# A nanobody against ribosomal protein uL13

The target is large ribosomal subunit protein uL13 from the Parcubacteria group.

Target sequence: MPAAITRKIHVVDAAGQTVGRLASSIALILQGKNKAVYAPNRDCGDTVIIKNIRRAVFTGKKIGQKKYFHYSGYPGGMRQDLLQDLWSKNPASVFVRVVKQMLPDNTLRKKWLRRLKFEAEDLKTR

Starting nanobody, numbered sequentially rather than by an antibody scheme: QVQLQESGGGLVQAGGSLRLSCAASGTDISGNLVGWYRQAPGKEREFVATIILNISPNYADSVKGRFTISRDNAKNTVYLQMNSLKPEDTAVYYCAVYARGRWGPGKYYPYWGQGTQVTVSS

Backbone model:
């Protein structure tokens, strides 16, 4: 008989933290690996609200070099976005991508990412 | 190389206290999930406590209110303060850390210490 899953809400300040290290910790929390009730097929992770995501930092050259590609629909076709441009416009979406890359690709991943939240100010696109 | 060194185990009477230490090298515990686990003879290894970031630690129900996990980032060391010890707390206690390693994603529990024996006499 499984115990009821009790979920907590955590507020985590991203200011000054390295994006990659923070994302890996958030991925572990979302999976519930820090909890006694953890099991690989059990959705037991907590909710995380990130403060100050715009003040998190990238190490090295990654922000200026990483590119994302998409079809724009305009004449001329394929376009690319630099990580630095995406970060300036929508840092929450970039952080979600980084966390997603650190989560196992299974049916629970969507549920885990749903519990990764941000302050309203950080959700505005620029 | 990630290495973990537990210490502080020993023999203690029921009701007594011990403080376990886990000194880490090759990784920074402030950025990683760190925990304590224990294994009694003839039983599977079980969760005791974990600490990650600045959020509330998690504890097994059997140790809540008696055990406290903490860390000292300057010493790169994690502690388990064990109070009101009971004979059923007798086990080998292991420290574990999720750190980047050679295991693909590198975010799972790949690194364990050698363990320290805690024996609680009645």
């Amino acid at each position: 008989m499984p115990a009821a899953i009790t979920r907590k809400i955590h507020v985590v300040d991203a200011a000054g933290q390295t994006v990659g290290r923070l994302a890996s910790s958030i991925a572990l929390i979302l999976q519930g690996k820090n909890k006694a009730v953890y099991a690989p097929n059990r959705d037991c992770g907590d909710t995380v609200i990130i403060k100050n995501i715009r003040r998190a930092v990238f190490t090295g050259k990654k922000i200026g070099q990483k590119k994302y590609f998409h079809y724009s629909g305009y004449p001329g076709g394929m376009r690319q976005d630099l990580l630095q441009d995406l970060w300036s416009k929508n840092p929450a979406s970039v952080f979600v991508r980084v966390v997603k890359q650190m989560l196992p690709d299974n049916t629970l991943r969507k549920k885990w990412l749903r519990r990764l939240k941000f302050e309203a100010e950080d959700l505005k696109t620029r | 190389q990630v290495q973990l060194q537990e210490s502080g185990g020993g023999l203690v009477q029921a009701g007594g206290s011990l403080r376990l230490s886990c000194a880490a090298s090759g990784t920074d515990i402030s950025g990683n999930l760190v925990g304590w686990y224990r294994q009694a003879p003839g039983k599977e290894r079980e969760f005791v406590a974990t600490i990650i970031l600045n959020i509330s630690p998690n504890y097994a129900d059997s140790v809540k209110g008696r055990f406290t996990i903490s860390r000292d980032n300057a010493k790169n060391t994690v502690y388990l303060q064990m109070n009101s010890l009971k004979p059923e707390d007798t086990a080998v206690y292991y420290c574990a850390v999720y750190a980047r390693g050679r295991w693909g994603p590198g975010k799972y529990y790949p690194y364990w210490g050698q363990g320290t024996q805690v024996t609680v006499s009645s």

All structures and effects on binding described here are computed predictions, not measurements.

## CDR2 and the neighboring loops

The first candidate makes the swap N58D in CDR2, where the asparagine rests against target N34 and K35 and hydrogen-bonds to the N34 backbone. The change is predicted to strengthen binding, and this design becomes the baseline. D58 stays against target K35 but bonds to the backbone of A36 instead. A negative charge beside that lysine probably helps.

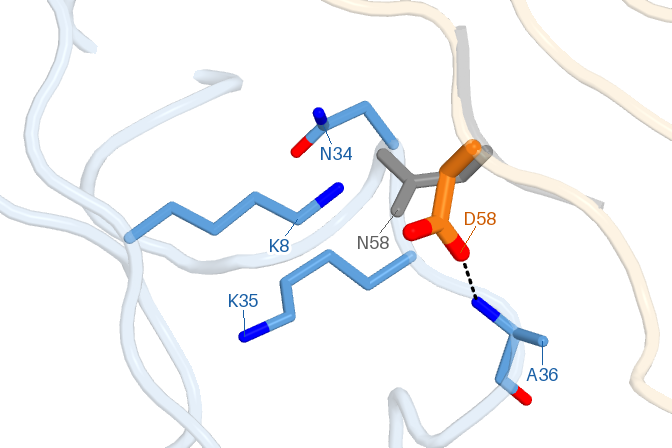
N58D beside target K8, N34, K35 and A36, with the old side chain gray, the new one orange and target residues blue. The close-ups each come from a single predicted structure, whose polar contacts are dashed; some don't hold up in repeat predictions, and the text doesn't count them.

Next come D28G, I52P and G106R together. Binder D28 forms a salt bridge with target R21, I52 lies against target S25, I29 and N34, and G106 grazes target M102. Predicted binding falls sharply, and the nanobody has no reliable placement. Losing the salt bridge or distorting CDR2 with proline could be responsible, but the swaps cannot be separated.

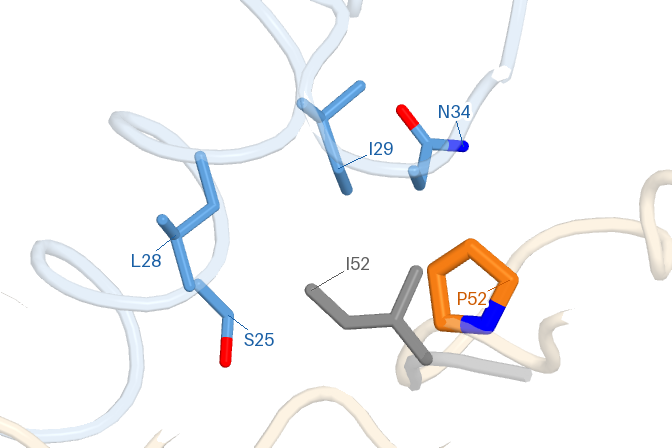
I52P laid onto the earlier design's pose, with target S25, L28, I29 and N34.

P105R replaces a CDR3 proline that makes no lasting contact with the target. Binding is predicted to stay about the same, so the baseline stands. The arginine only brushes target Q101, probably too lightly to matter.

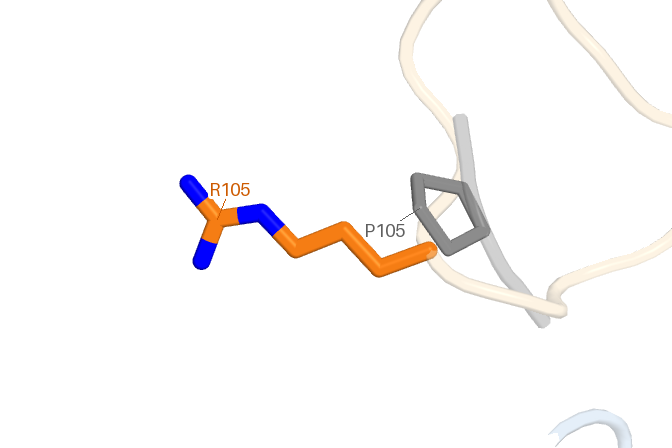
P105R, with no target residue near enough to draw.

## CDR1 and CDR2 along the target helix

G31K adds a side chain to a CDR1 glycine whose backbone hydrogen-bonds to target S25. This is predicted to weaken binding. The bond survives, but the lysine lies against target R21, and binder L33 loses contact with target L28. Repulsion between the positive side chains is a likely cause.

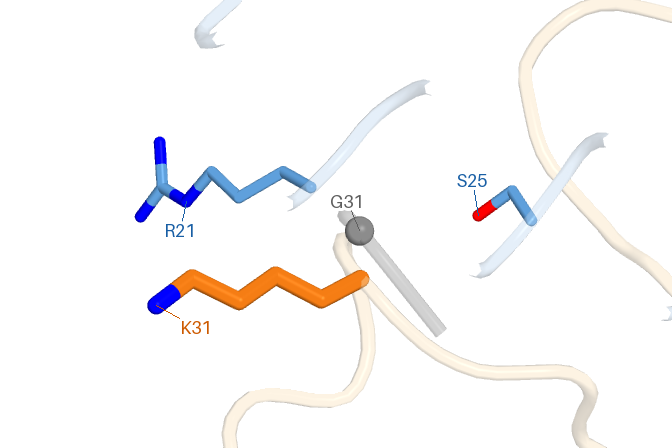
G31K with target R21 and S25.

Another candidate combines L33H, I52Y and S56G. In the baseline, L33 meets target L28, K33 and N34, I52 covers target S25, I29 and N34, and S56 skims target K8 and H10. The combination is predicted to diminish binding greatly, leaving no dependable pose. A polar histidine and a bulky tyrosine may fit poorly where aliphatic side chains sat, though neither is tested alone.

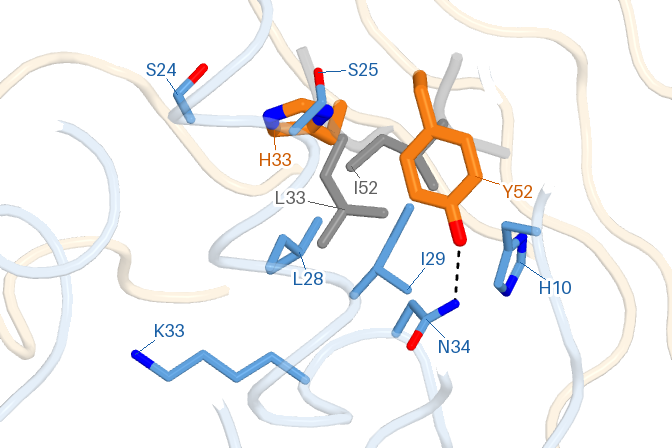
I52Y and L33H among target S25, L28, I29, K33 and N34.

L53W enlarges a CDR2 leucine that nestles against target V12, L22 and S25. Modelled binding is much weaker. Tryptophan keeps those partners and reaches target Q17, but binder L33 comes away from target L28. The large ring may shift the nanobody enough to spoil packing elsewhere.

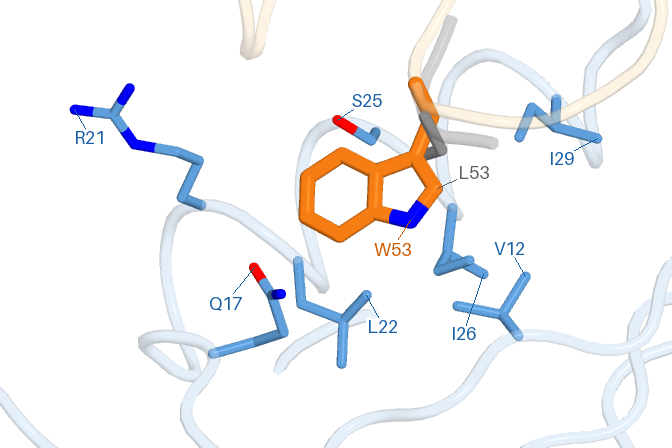
L53W with target V12, Q17, L22, S25 and their neighbors.

G31T returns to the glycine that bonds through its backbone to target S25. Threonine is predicted to boost binding and joins N58D in the baseline. The backbone bond persists, while the salt bridge from binder D28 to target R21 disappears, so the contacts do not explain the gain. Threonine may restrain a flexible loop without bringing in lysine's charge.

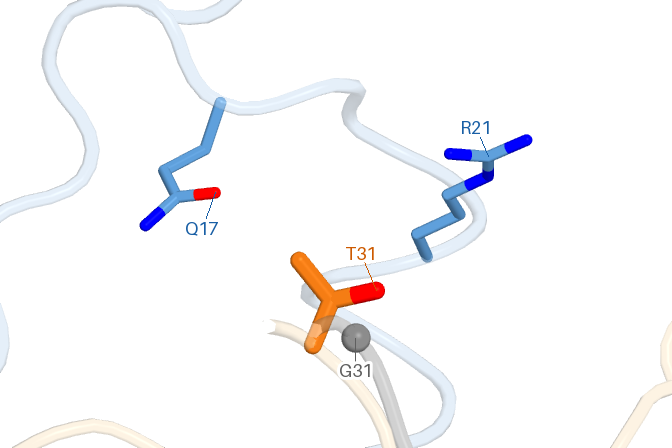
G31T with target Q17 and R21.

L53Y, I55L and Y59W all alter CDR2. Binder L53 sits on target V12, L22 and S25, I55 leans on target H10 and I29, and Y59 just reaches target A36. Together they are predicted to weaken binding severely, and no trustworthy complex emerges. Crowding at position 53 would agree with the tryptophan result, but the other swaps may contribute.

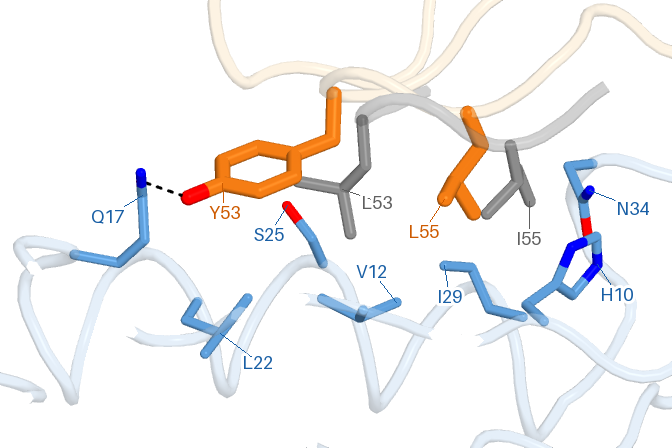
L53Y and I55L with target H10, V12, L22, S25 and I29.

The next candidate carries T31V, L33F and L53T. These change the residue bonded to target S25, the leucine on target L28, K33 and N34, and the leucine on target V12, L22 and S25. A large loss of binding is predicted, with the binding geometry left uncertain. Enlarging one leucine while making the other smaller and more polar plausibly disrupts the fit, though no single swap can be blamed.

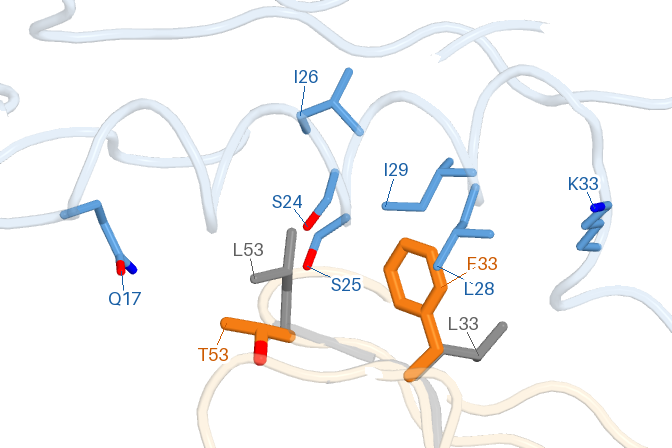
L53T and L33F laid onto the earlier design's pose, with target Q17, S25, L28, I29 and K33.

## Around the target's K33 to A36 loop

L33N changes only the binder leucine that spans L28 in the target helix and K33 and N34 in the target loop. It is predicted to diminish binding drastically, and the nanobody cannot be placed with confidence. Asparagine is close to leucine in size, which suggests that this site needs a nonpolar surface.

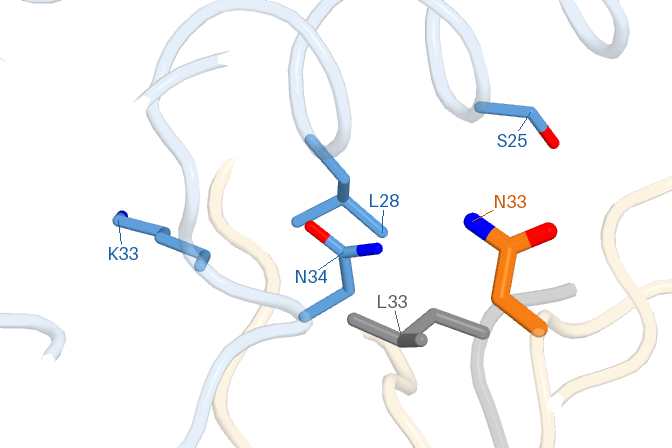
L33N with target S25, L28, K33 and N34.

D58W replaces the aspartate that lies against target K35 and bonds to the A36 backbone. Expected binding drops steeply. The tryptophan touches target K8 and K35, but the hydrogen bond is gone and binder I52 loses target N34. Ring packing apparently cannot make up for those losses and the missing charge.

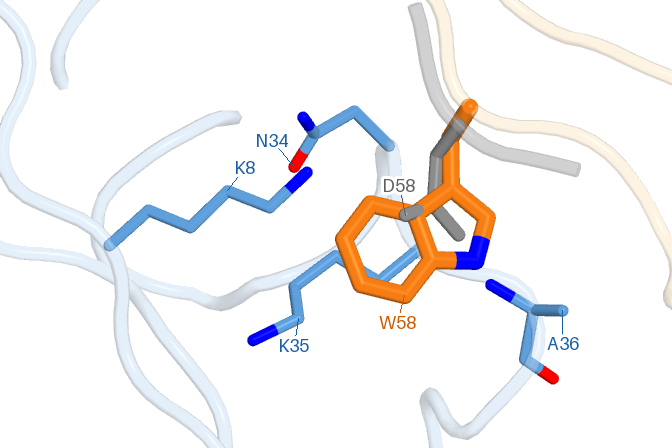
D58W with target K8, N34, K35 and A36.

S56R, D58G and Y108G arrive together. Binder S56 lightly touches target K8 and H10, D58 engages target K35 and A36, and Y108 in CDR3 rests on target S24. Predicted binding is essentially unchanged, and the baseline is retained. R56 sits near the like-charged target K8, G58 grazes target N34, G108 grazes target K33, and binder I52 loses target N34. These seemingly poorer contacts do not explain why the combination is tolerated.

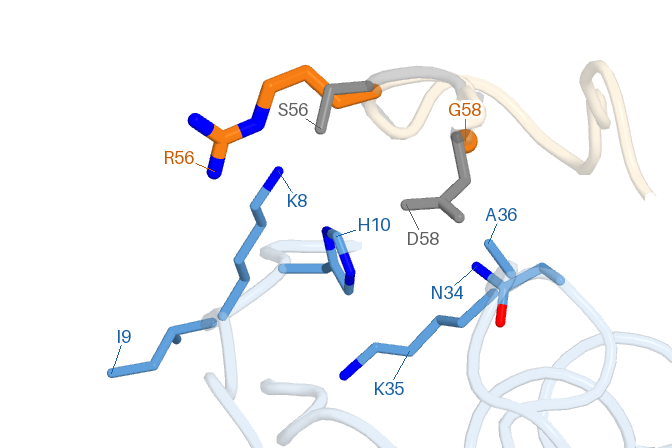
D58G and S56R with target K8, H10, N34, K35 and A36.

D58A trims the same aspartate, with its hold on target K35 and A36, to a methyl side chain. This is predicted to weaken binding greatly, and no reliable pose remains. Losing the carboxylate is a plausible cause, but an incomplete one given the glycine candidate. There, backbone freedom or the accompanying swaps may have compensated.

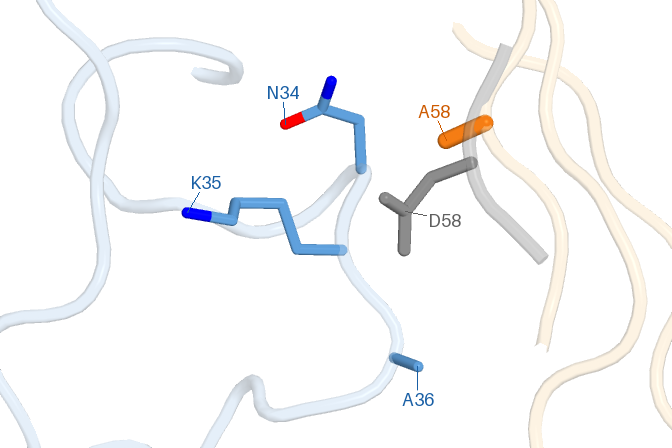
D58A with target N34, K35 and A36.

D58N puts the original amide in place of the aspartate beside target K35 and A36, now with binder T31 present. Binding is predicted to diminish. The asparagine again lies against target N34 and K35 and bonds to the N34 backbone. This mirrors the first candidate and supports a preference for aspartate's charge, its bond to A36, or both.

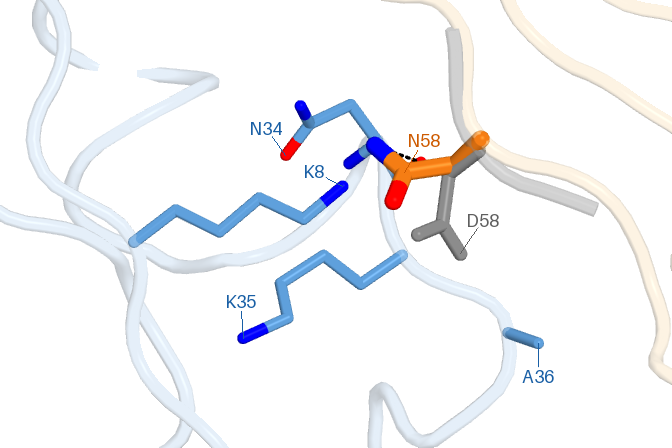
D58N with target K8, N34, K35 and A36.

## The surface around target L28 and I29

L33N is now combined with I55V and Y98I. Binder L33 contacts target L28, K33 and N34, I55 contacts target H10 and I29, and Y98 in CDR3 presses on target L28 and K33. The prediction is far weaker binding, with no settled placement. Since L33N alone has a similar effect, this says little about the other swaps.

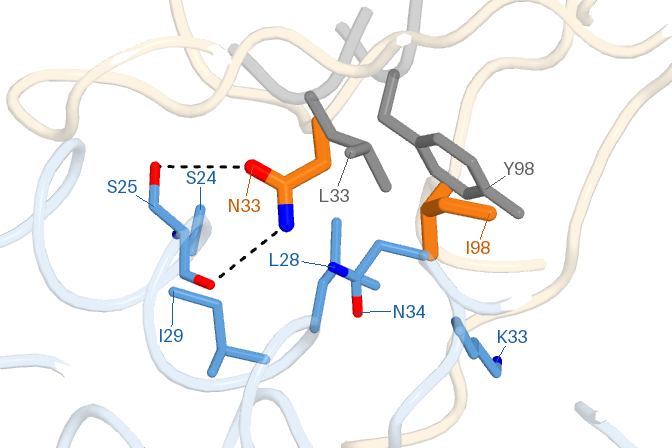
L33N and Y98I with target S24, S25, L28, I29, K33 and N34.

I52K puts a charge where isoleucine meets target S25, I29 and N34. The swap is predicted to weaken binding sharply and gives no credible complex. Burying an ammonium group against target I29 is probably costly, especially on a face already rich in lysine.

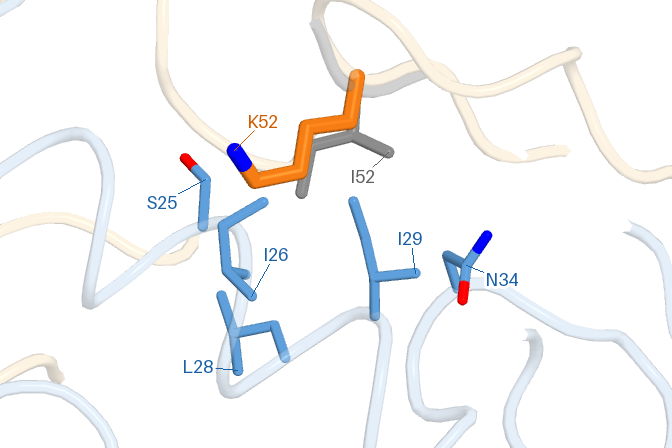
I52K laid onto the earlier design's pose, with target S25, I26, L28, I29 and N34.

## The edges of CDR2 and CDR3

Y59F, R100P and P105R change peripheral positions. Binder Y59 only brushes target A36, while R100 and P105 have no persistent target partners. The set is predicted to boost binding and becomes the baseline. F59 still just reaches target A36, and P100 and R105 make no steady contact, but binder D28 regains its salt bridge with target R21. An indirect effect on loop shape is possible. P105R alone made little difference earlier, and no individual swap can be credited here.

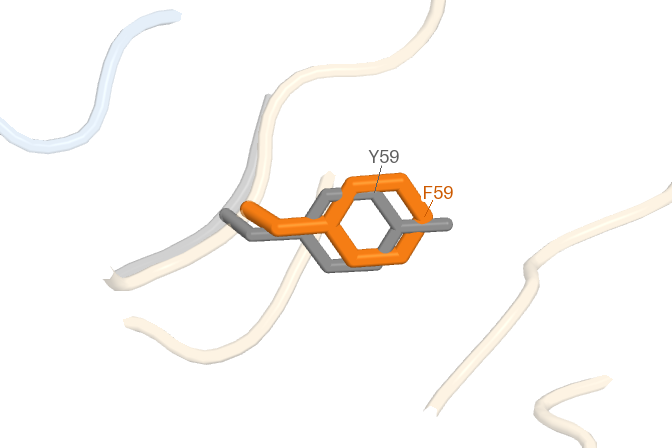
Y59F, with no target residue near enough to draw.

## What the target wants

The best design carries G31T, N58D, Y59F, R100P and P105R. It is predicted to bind far more strongly than the starting nanobody, with a confidently modelled interface.

Final sequence: QVQLQESGGGLVQAGGSLRLSCAASGTDISTNLVGWYRQAPGKEREFVATIILNISPDFADSVKGRFTISRDNAKNTVYLQMNSLKPEDTAVYYCAVYAPGRWGRGKYYPYWGQGTQVTVSS

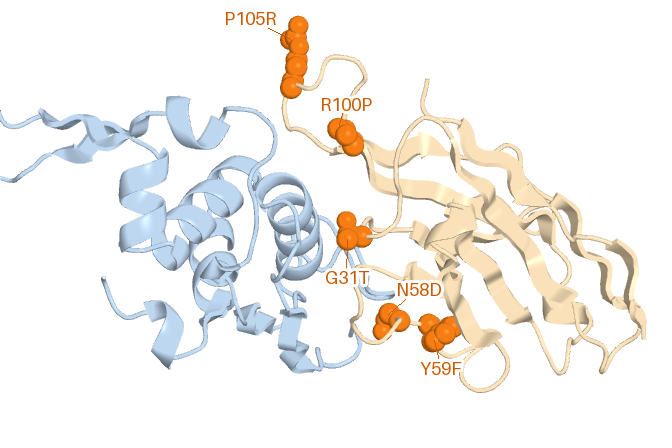
The whole final complex, with the target pale blue, the binder pale orange and side chains that differ from the start as orange spheres.

The predictions favor an aliphatic core of binder L33, I52 and L53 over target V12, L22, L28 and I29. Polarity at 33, positive charge at 52 and a bulky ring at 53 are each strongly disfavored. Binder F47, T50, I55, Y98 and Y108 extend the contact surface, although none is tested individually.

Polar contacts flank this core. In CDR1, the predictions favor neutral threonine at 31 over glycine, and disfavor lysine beside target R21. In the final model, binder D28, S30, T31 and N32 all hydrogen-bond to that arginine, with D28 also supplying a salt bridge. At binder position 58, facing target K35 and the A36 backbone, aspartate is favored over asparagine and strongly over alanine or tryptophan, while glycine is tolerated in the one combination tried.